Target (minor tail protein, possibly just one domain of it): MGATSAHQIAICNAIAAAGNTIKPCSGDPGTGTNAANVIASTPASFNTTWPTATDGSGGDAGYAVSQGSAGTLQIPASAVVSHYAIFNGSTYLRGHALDTPITVGGSPVNIDITPKTRYKGGQ

Starting design (a 67-residue minibinder): MTKEEFDEALDEKGGTVTLRDKNGNTVTFTLNKNGTASFSSSSMAALAALLRILEDGDDDDDFTVID

Backbone model:
């Protein structure tokens, strides 16, 4: 028996609630205890607010989705931002690729990251 | 453990599932009737690993459903 929309929403909310601190990454932050590839941005992180998950659409069809509030981070020159990592305080939890990586040229730039948590039950 | 196994266990156990990793750490997920849900764990690393499985990023961890 697969997951219902109500189950998927509840699980998505619980995943999102585990942590809300966002840091930029120049590559996959990995599956280890510590996040790999974290970029030293200014500020070093931002905290997102996770809304109550709802049923997704488009590319997120079939998922429950919580799209966190966007935050701005200044990325140093010559860095590539390809991922972000989600923490609970200083504890690394999980990471995500950006839809499109951002390559910073010769001067630092501000970027906005809009983090997303989603969950779809097994088939 | 797969997401399908997690979802099925949640249904079978009436909204509370406890999982154990290969090191003996446990993570418990509770879904309340009012729609709220929570995780409880002996290890933040075990919690992080389970979250990655549940959110389509990591499907091949050594978790076993226990009571």
């Amino acid at each position: 028996m697969g997951a219902t929309s109500a189950h998927q929403i509840a699980i998505c909310n619980a995943i999102a609630a585990a942590g809300n601190t966002i840091k930029p990454c120049s590559g996959d932050p990995g599956t280890g205890t510590n996040a790999a590839n974290v970029i030293a941005s200014t500020p070093a992180s931002f905290n997102t607010t996770w809304p109550t998950a709802t049923d997704g659409s488009g590319g997120d069809a079939g998922y429950a989705v919580s799209q966190g509030s966007a935050g701005t981070l200044q990325i140093p020159a010559s860095a590539v931002v390809s991922h972000y990592a989600i923490f609970n305080g200083s504890t690394y939890l999980r990471g995500h690729a950006l839809d499109t990586p951002i390559t910073v040229g010769g001067s630092p730039v501000n970027i906005d990251i809009t983090p997303k948590t989603r969950y779809k039950g097994g088939q | 453990m797969t997401k399908e196994e997690f979802d099925e266990a949640l249904d079978e156990k009436g909204g509370t599932v406890t999982l154990r990793d290969k090191n003996g750490n446990t993570v418990t997920f509770t879904l309340n009737k009012n729609g709220t849900a929570s995780f409880s764990s002996s290890s933040m690393a075990a919690l992080a690993a389970l979250l990655r499985i549940l959110e389509d990023g990591d499907d091949d961890d050594d978790f076993t459903v226990i009571d």

The site has a helical side, where the target presents H7, A10, I11, A14 and I15, and a neighbouring stretch of strand carrying L93, R94, G95 and H96. The target's T31/G32 loop and its tail from Y119 onward complete the surface. The starting binder lays its second and third strands against the target helix. Its first helix meets the tail, and its second reaches from target I15 across to the strand and loop.

All the structures here are modelled, and every effect on binding reflects how a prediction rates the interface, with nothing measured. Each candidate is built on the current lead, meaning the best design so far, and is compared with it. Mutations always refer to binder residues.

The first candidate is D7S/F29I. In the binder's first helix, D7 hydrogen-bonds to target Y119 and the G122 backbone and touches G121, while F29 on the second strand rests against target I11 and A14. The pair ranks about the same as the start and is not kept. Serine retains only the bond to G122, and isoleucine has no lasting contact with the target. Either the lost interactions are worth little, or the two mutations offset each other.

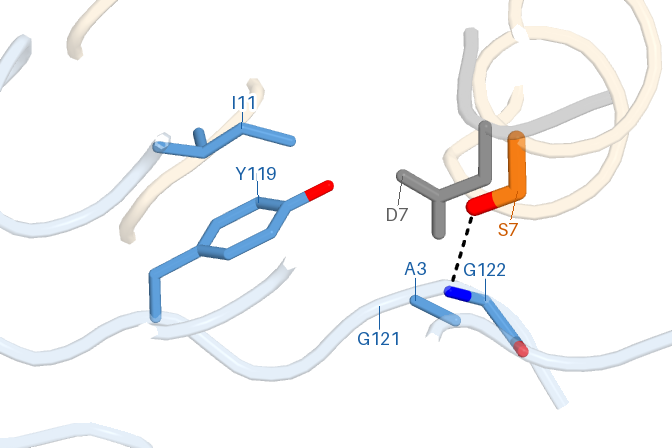
D7S near target Y119, G121 and G122, with the old side chain in gray, the new one in orange and target residues in blue. Throughout, dashed lines are the polar contacts of just the one model drawn; the text goes by what most predictions agree on, which may be fewer bonds.

E4T changes a first-helix glutamate that lies against target G122 and Q123. Predicted affinity is essentially unchanged, so the start remains the current lead. Threonine only grazes those residues, which suggests that this contact with the tip of the tail contributes little.

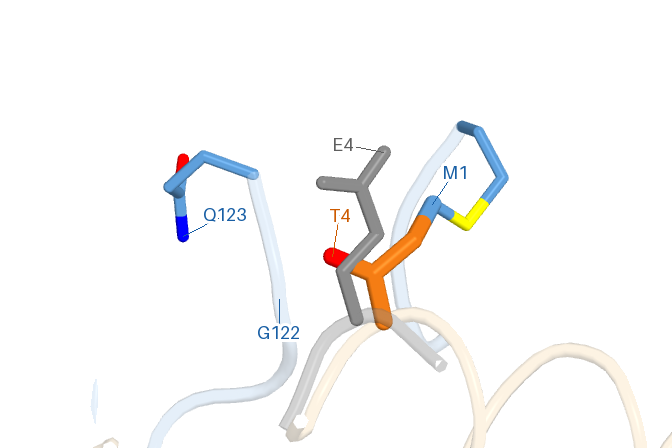
E4T beside target G122 and Q123.

D56Q removes a charge from the second helix, where the aspartate has no steady partner on the target. The candidate ranks level with the current lead and is set aside. Glutamine reaches the backbone of target G95 with a hydrogen bond, while binder K3 loses contact with target Y119. An added hydrogen bond need not improve the interface as a whole.

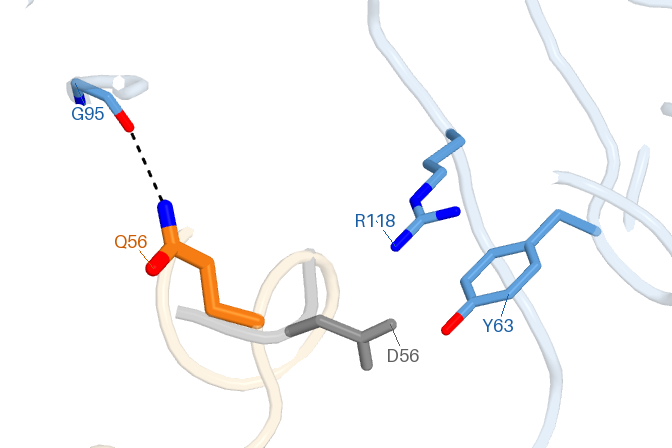
D56Q with target Y63, G95 and R118.

D7N/E55S neutralizes two acids: D7, at the target's tail, and E55 in the second helix, which forms a salt bridge with target R94 and a hydrogen bond with H96. In silico it performs much like the current lead, which stays. Asparagine keeps the contacts with target Y119 and G121, but serine is left with only faint ones. Binder R52 gains target Y92, while binder E4 and F29 lose target G122 and A14, respectively. The salt bridge appears dispensable, at least in this combination.

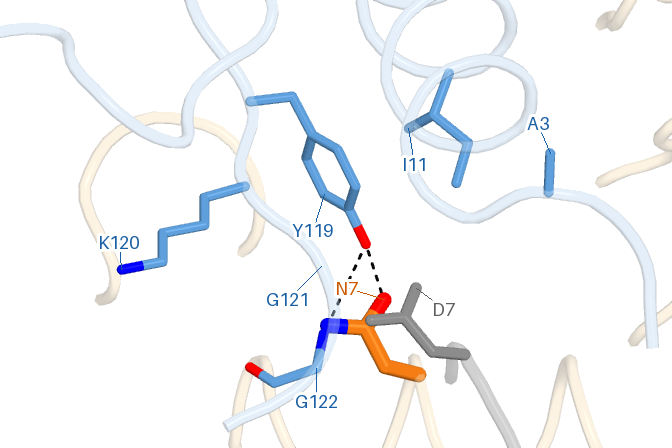
D7N alongside target Y119, K120, G121 and G122.

R52S shortens a second-helix arginine that hydrogen-bonds to the backbones of target T31, G32 and L93 and leans against T31 and R94. Predicted affinity is lower. Serine makes no stable target contact, and binder E55 stops nestling against target R94, although binder D7 gains a bond to target H7. Arginine probably suits this spot because its long side chain can donate hydrogen bonds to backbone carbonyls on the loop and strand at once.

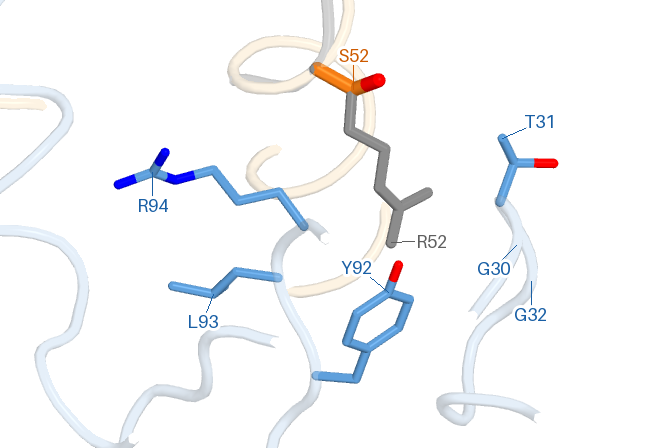
R52S with target T31, G32, L93 and R94.

R52E/D56L reverses the charge of that bridging arginine and puts leucine in place of the unengaged D56. It ranks far worse. The binder can no longer be placed on the target with confidence, so there are no new contacts to interpret. Losing the arginine's backbone bonds is a plausible cause, though this pair cannot separate that from an effect of leucine.

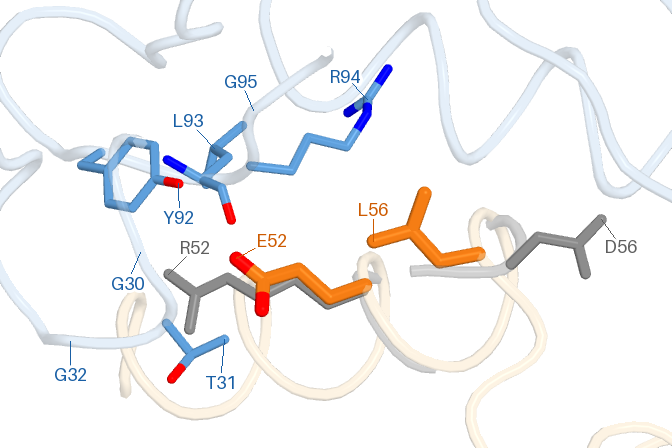
R52E/D56L near target T31, G32, L93, R94 and G95.

M44Y/E55R alters two second-helix positions: M44, which touches target N88 and T91, and E55, the partner of target R94 and H96. This candidate underperforms badly in silico, and its modelled placement is unreliable. Since serine at 55 was tolerated alongside D7N, simply losing the salt bridge seems an incomplete explanation. The new arginine may repel target R94, tyrosine may be too bulky, or both.

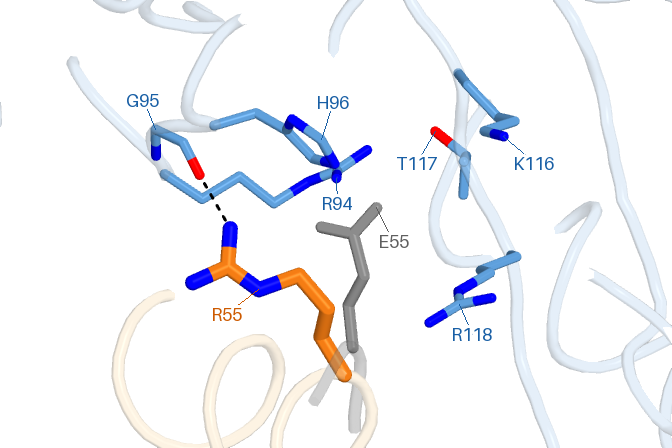
E55R among target R94, H96, T117 and R118.

F29L puts a smaller hydrophobic residue where the ring meets target I11 and A14. Predicted affinity is higher, and this becomes the current lead. Leucine keeps only I11, but binder L31 and A37 now reach that residue too. Removing the ring seems to let the binder's sheet settle more closely around it. Isoleucine, tried with D7S, made no such contact, so the position of the side-chain branch may matter.

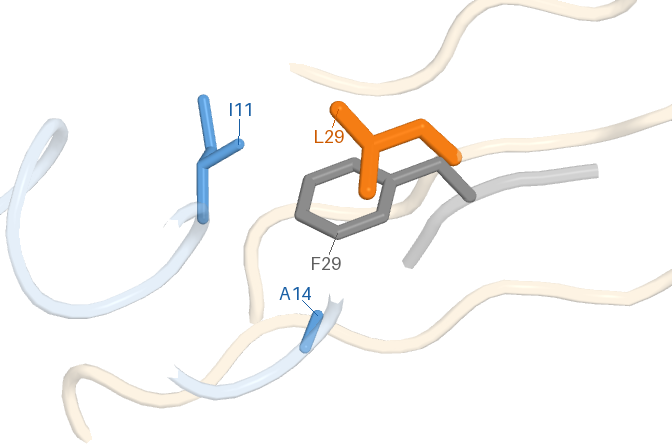
F29L facing target I11 and A14.

K3L replaces a first-helix lysine that hydrogen-bonds to the backbone of target K120. The result ranks worse. Leucine merely brushes the tail, and binder L31 and A37 lose their hold on target I11. A leucine side chain cannot donate a hydrogen bond, and that bond may help position the binder well beyond the tail.

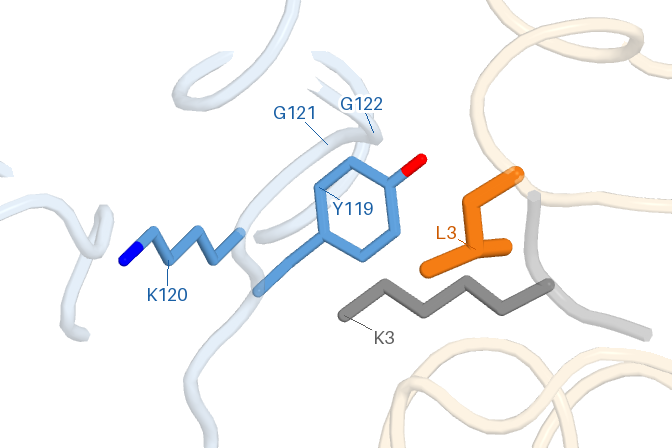
K3L next to target Y119, K120, G121 and G122.

R52E now comes alone, at the arginine linking the target's T31/G32 loop to L93. Predicted affinity is far lower. Glutamate touches target R94 but makes none of the backbone bonds, and binder A37 loses target I11. This mutation is therefore damaging without D56L. An acid might look attractive beside R94, but it probably faces carbonyl oxygens that need a donor.

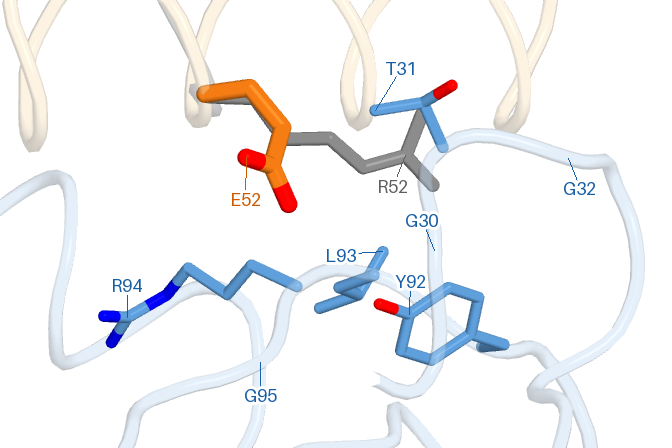
R52E with target T31, G32, L93 and R94.

R52F swaps the same backbone-bonding arginine for a large aromatic residue. It ranks far below the current lead, with no dependable bound arrangement. Taken with serine and glutamate, this suggests that the position needs both reach and hydrogen-bond donors, and that bulk is no substitute.

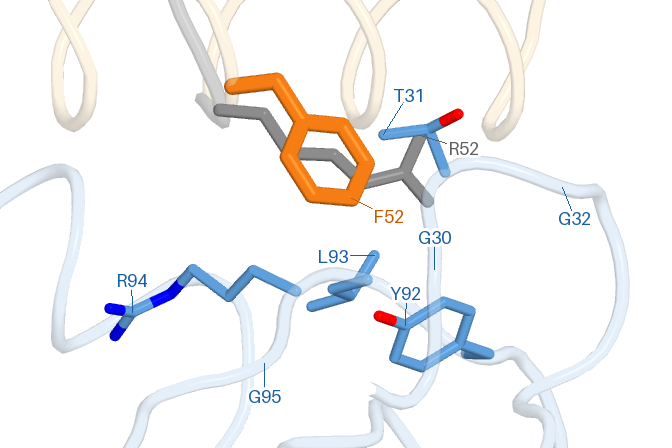
R52F beside target T31, G32, Y92, L93 and R94.

A37P changes the third-strand alanine that sits against target A10 and I11. The candidate underperforms in silico. Proline touches target N13 and A14 instead, and the surrounding contacts rearrange. Binder F6 and L10 pick up target I11 as binder L29 loses it, and binder L31 moves from target H7 to A10. Proline restricts the backbone and lacks an amide hydrogen, so it likely distorts the strand and shifts its fit along the helix.

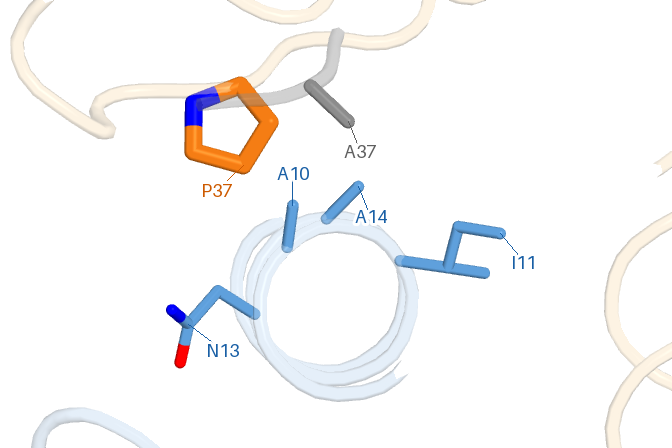
A37P against target A10, I11, N13 and A14.

D56Q/D58I replaces two aspartates: D56, which has no regular target contact, and D58 in the following loop, which skims target T31. Predicted affinity is higher, and both join F29L in the current lead. Glutamine again bonds to the target G95 backbone, while isoleucine still only skims T31. D56Q alone was neutral, which hints at a role for D58I or the combination. That comparison lacked F29L, however, so neither mutation can be given the credit.

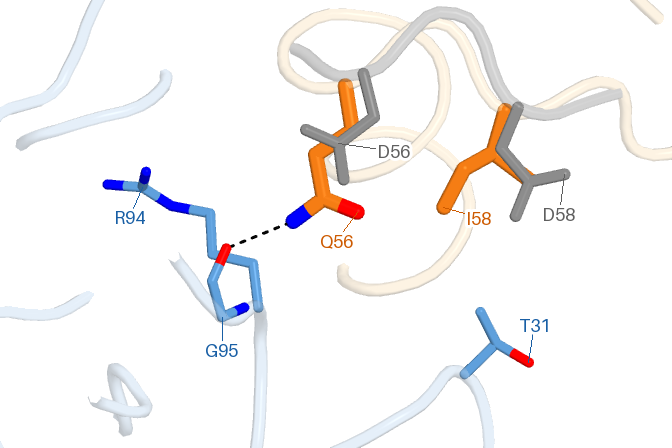
D56Q/D58I near target T31, R94 and G95.

L29F restores the original ring where leucine contacts target I11. It ranks worse, so leucine stays. Phenylalanine regains target A14, but binder L31 and A37 lose target I11, and binder L54 loses target I15. This supports the earlier reading that a larger residue can touch more of the target itself while holding its neighbours away.

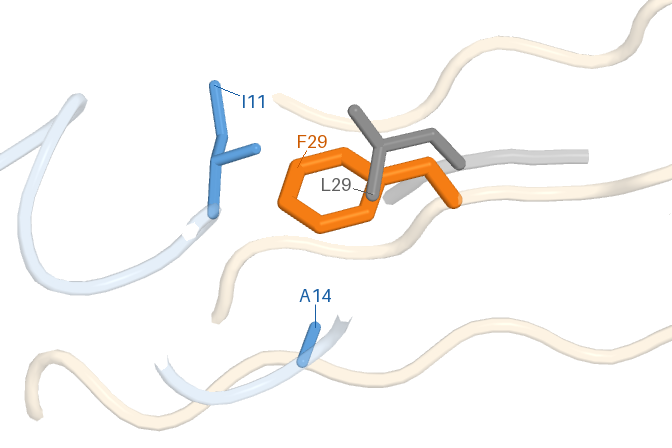
L29F facing target I11 and A14.

F39V shrinks the third-strand phenylalanine that covers target A14 and I15. Predicted affinity hardly moves, and the current lead keeps F39. Valine makes only a glancing contact with A14, while binder E55 comes up against target I15. That adjustment may compensate for the missing ring.

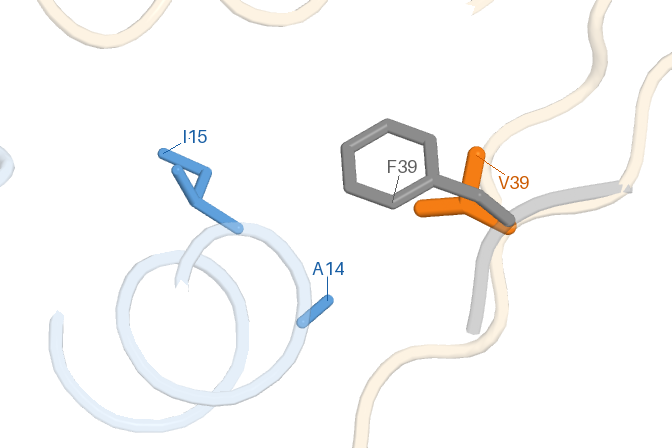
F39V with target A14 and I15.

L10T puts a small polar residue in the first helix, where leucine lightly touches target M1 and I11. This one underperforms the current lead in silico. Threonine hydrogen-bonds to target H7, and binder F6 gains target I11. However, binder L31 loses both of those target residues, and binder A37 loses I11. The new bond apparently does not repay the disturbance to the sheet's fit.

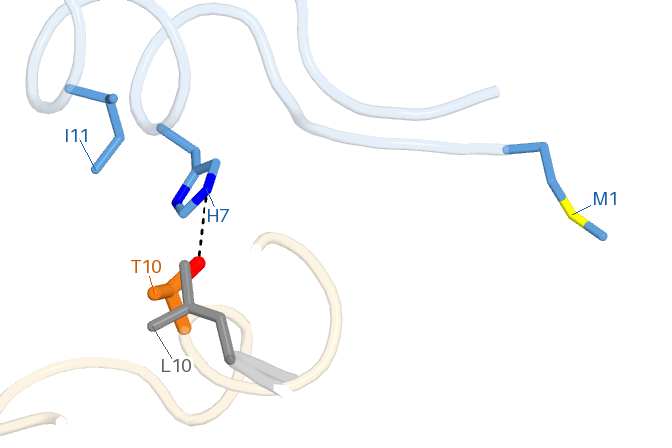
L10T near target M1, H7 and I11.

D7A removes the carboxylate that bonds to target Y119 and the G122 backbone and lies against G121. It ranks better and is carried into the current lead. Alanine simply rests against G122, while binder E55 trades its close contact with target R94 for I15. Alanine favors helices and avoids the cost of stripping water from a polar group, which may outweigh the lost bonds. That would fit the lack of gain with serine and asparagine, although both came with other mutations.

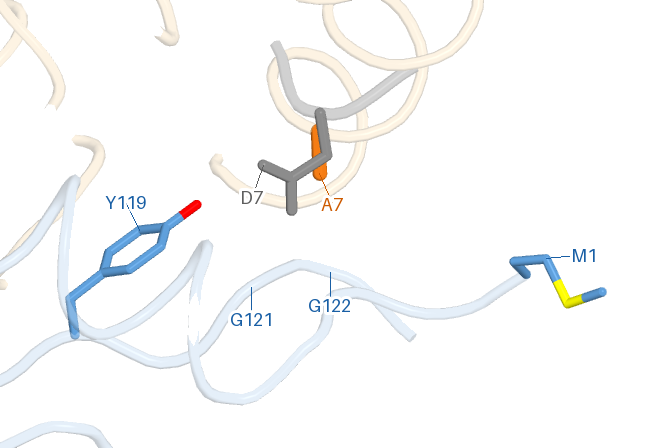
D7A beside target Y119, G121 and G122.

D60N neutralizes a loop aspartate that has no persistent contact with the target. Predicted affinity is higher, so the current lead takes it on. Asparagine does not engage the target either, but binder E55 now lies against target R94 and T117, and binder I58 settles onto target T31. No direct contact explains the gain. Less charge in this acidic loop may let nearby residues sit differently.

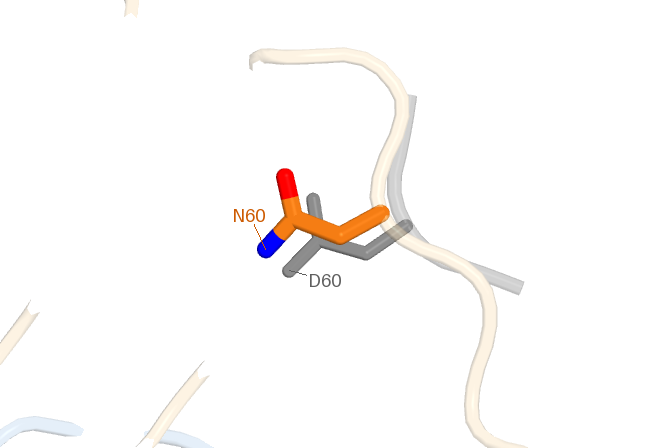
D60N, with no target residue close enough to be drawn.

L47F enlarges a second-helix leucine that just reaches target A18. The candidate ranks on a par with the current lead and is not adopted. The ring makes fuller contact with A18, but binder M44 loses target N88, so the gain and loss may cancel.

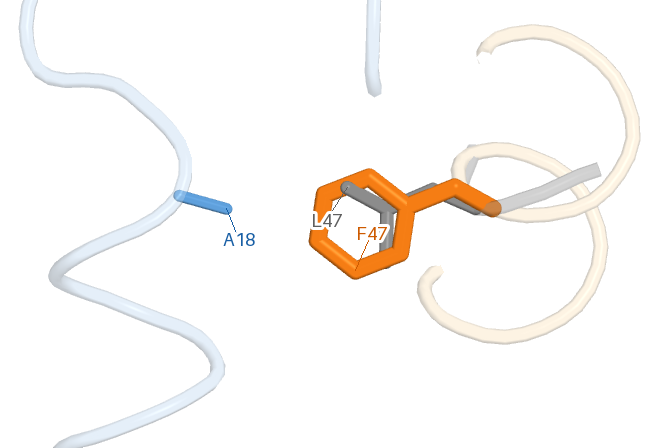
L47F next to target A18.

The best design overall is D7A/F29L/D56Q/D58I/D60N, which ranks far better than the start and has a confidently predicted interface. Its sequence is: MTKEEFAEALDEKGGTVTLRDKNGNTVTLTLNKNGTASFSSSSMAALAALLRILEQGIDNDDFTVID

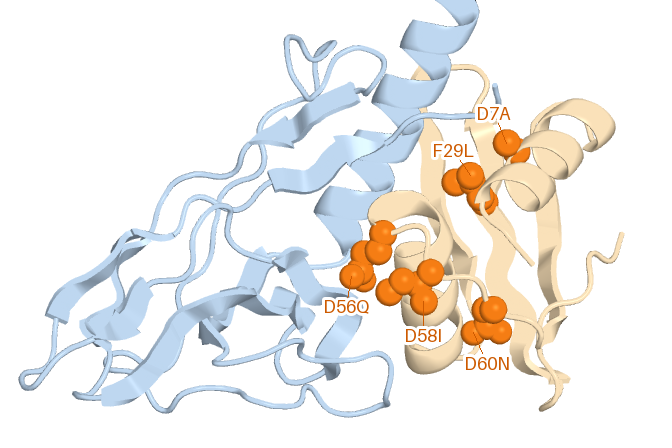
The final complex, with the target in pale blue, the binder in pale orange and the side chains that differ from the start as orange spheres.

What the predictions favor most clearly against this target is arginine at binder position 52, donating hydrogen bonds to the backbones of target T31, G32 and L93. They also favor a close hydrophobic fit around target I11, made by leucines at 29 and 31 and alanine at 37. Binder L10 appears to support that fit, as does K3 with its bond to the target K120 backbone.

Along the binder's second helix, A48, L51 and L54 together cover target L93, I15 and Y119, though no mutation tests them. Binder E55 engages target R94 and H96, yet serine is tolerated there alongside D7N. Positions 4, 39 and 47 also show some latitude. Alanine is preferred at 7, as are neutral replacements for the aspartates at 56, 58 and 60: glutamine and isoleucine as a pair, then asparagine.

The predictions argue against replacing binder R52, or putting leucine at 3, threonine at 10, phenylalanine at 29 or proline at 37. They also disfavor M44Y/E55R as a pair. Above all, be wary of a new contact that comes at the expense of the fit around target I11.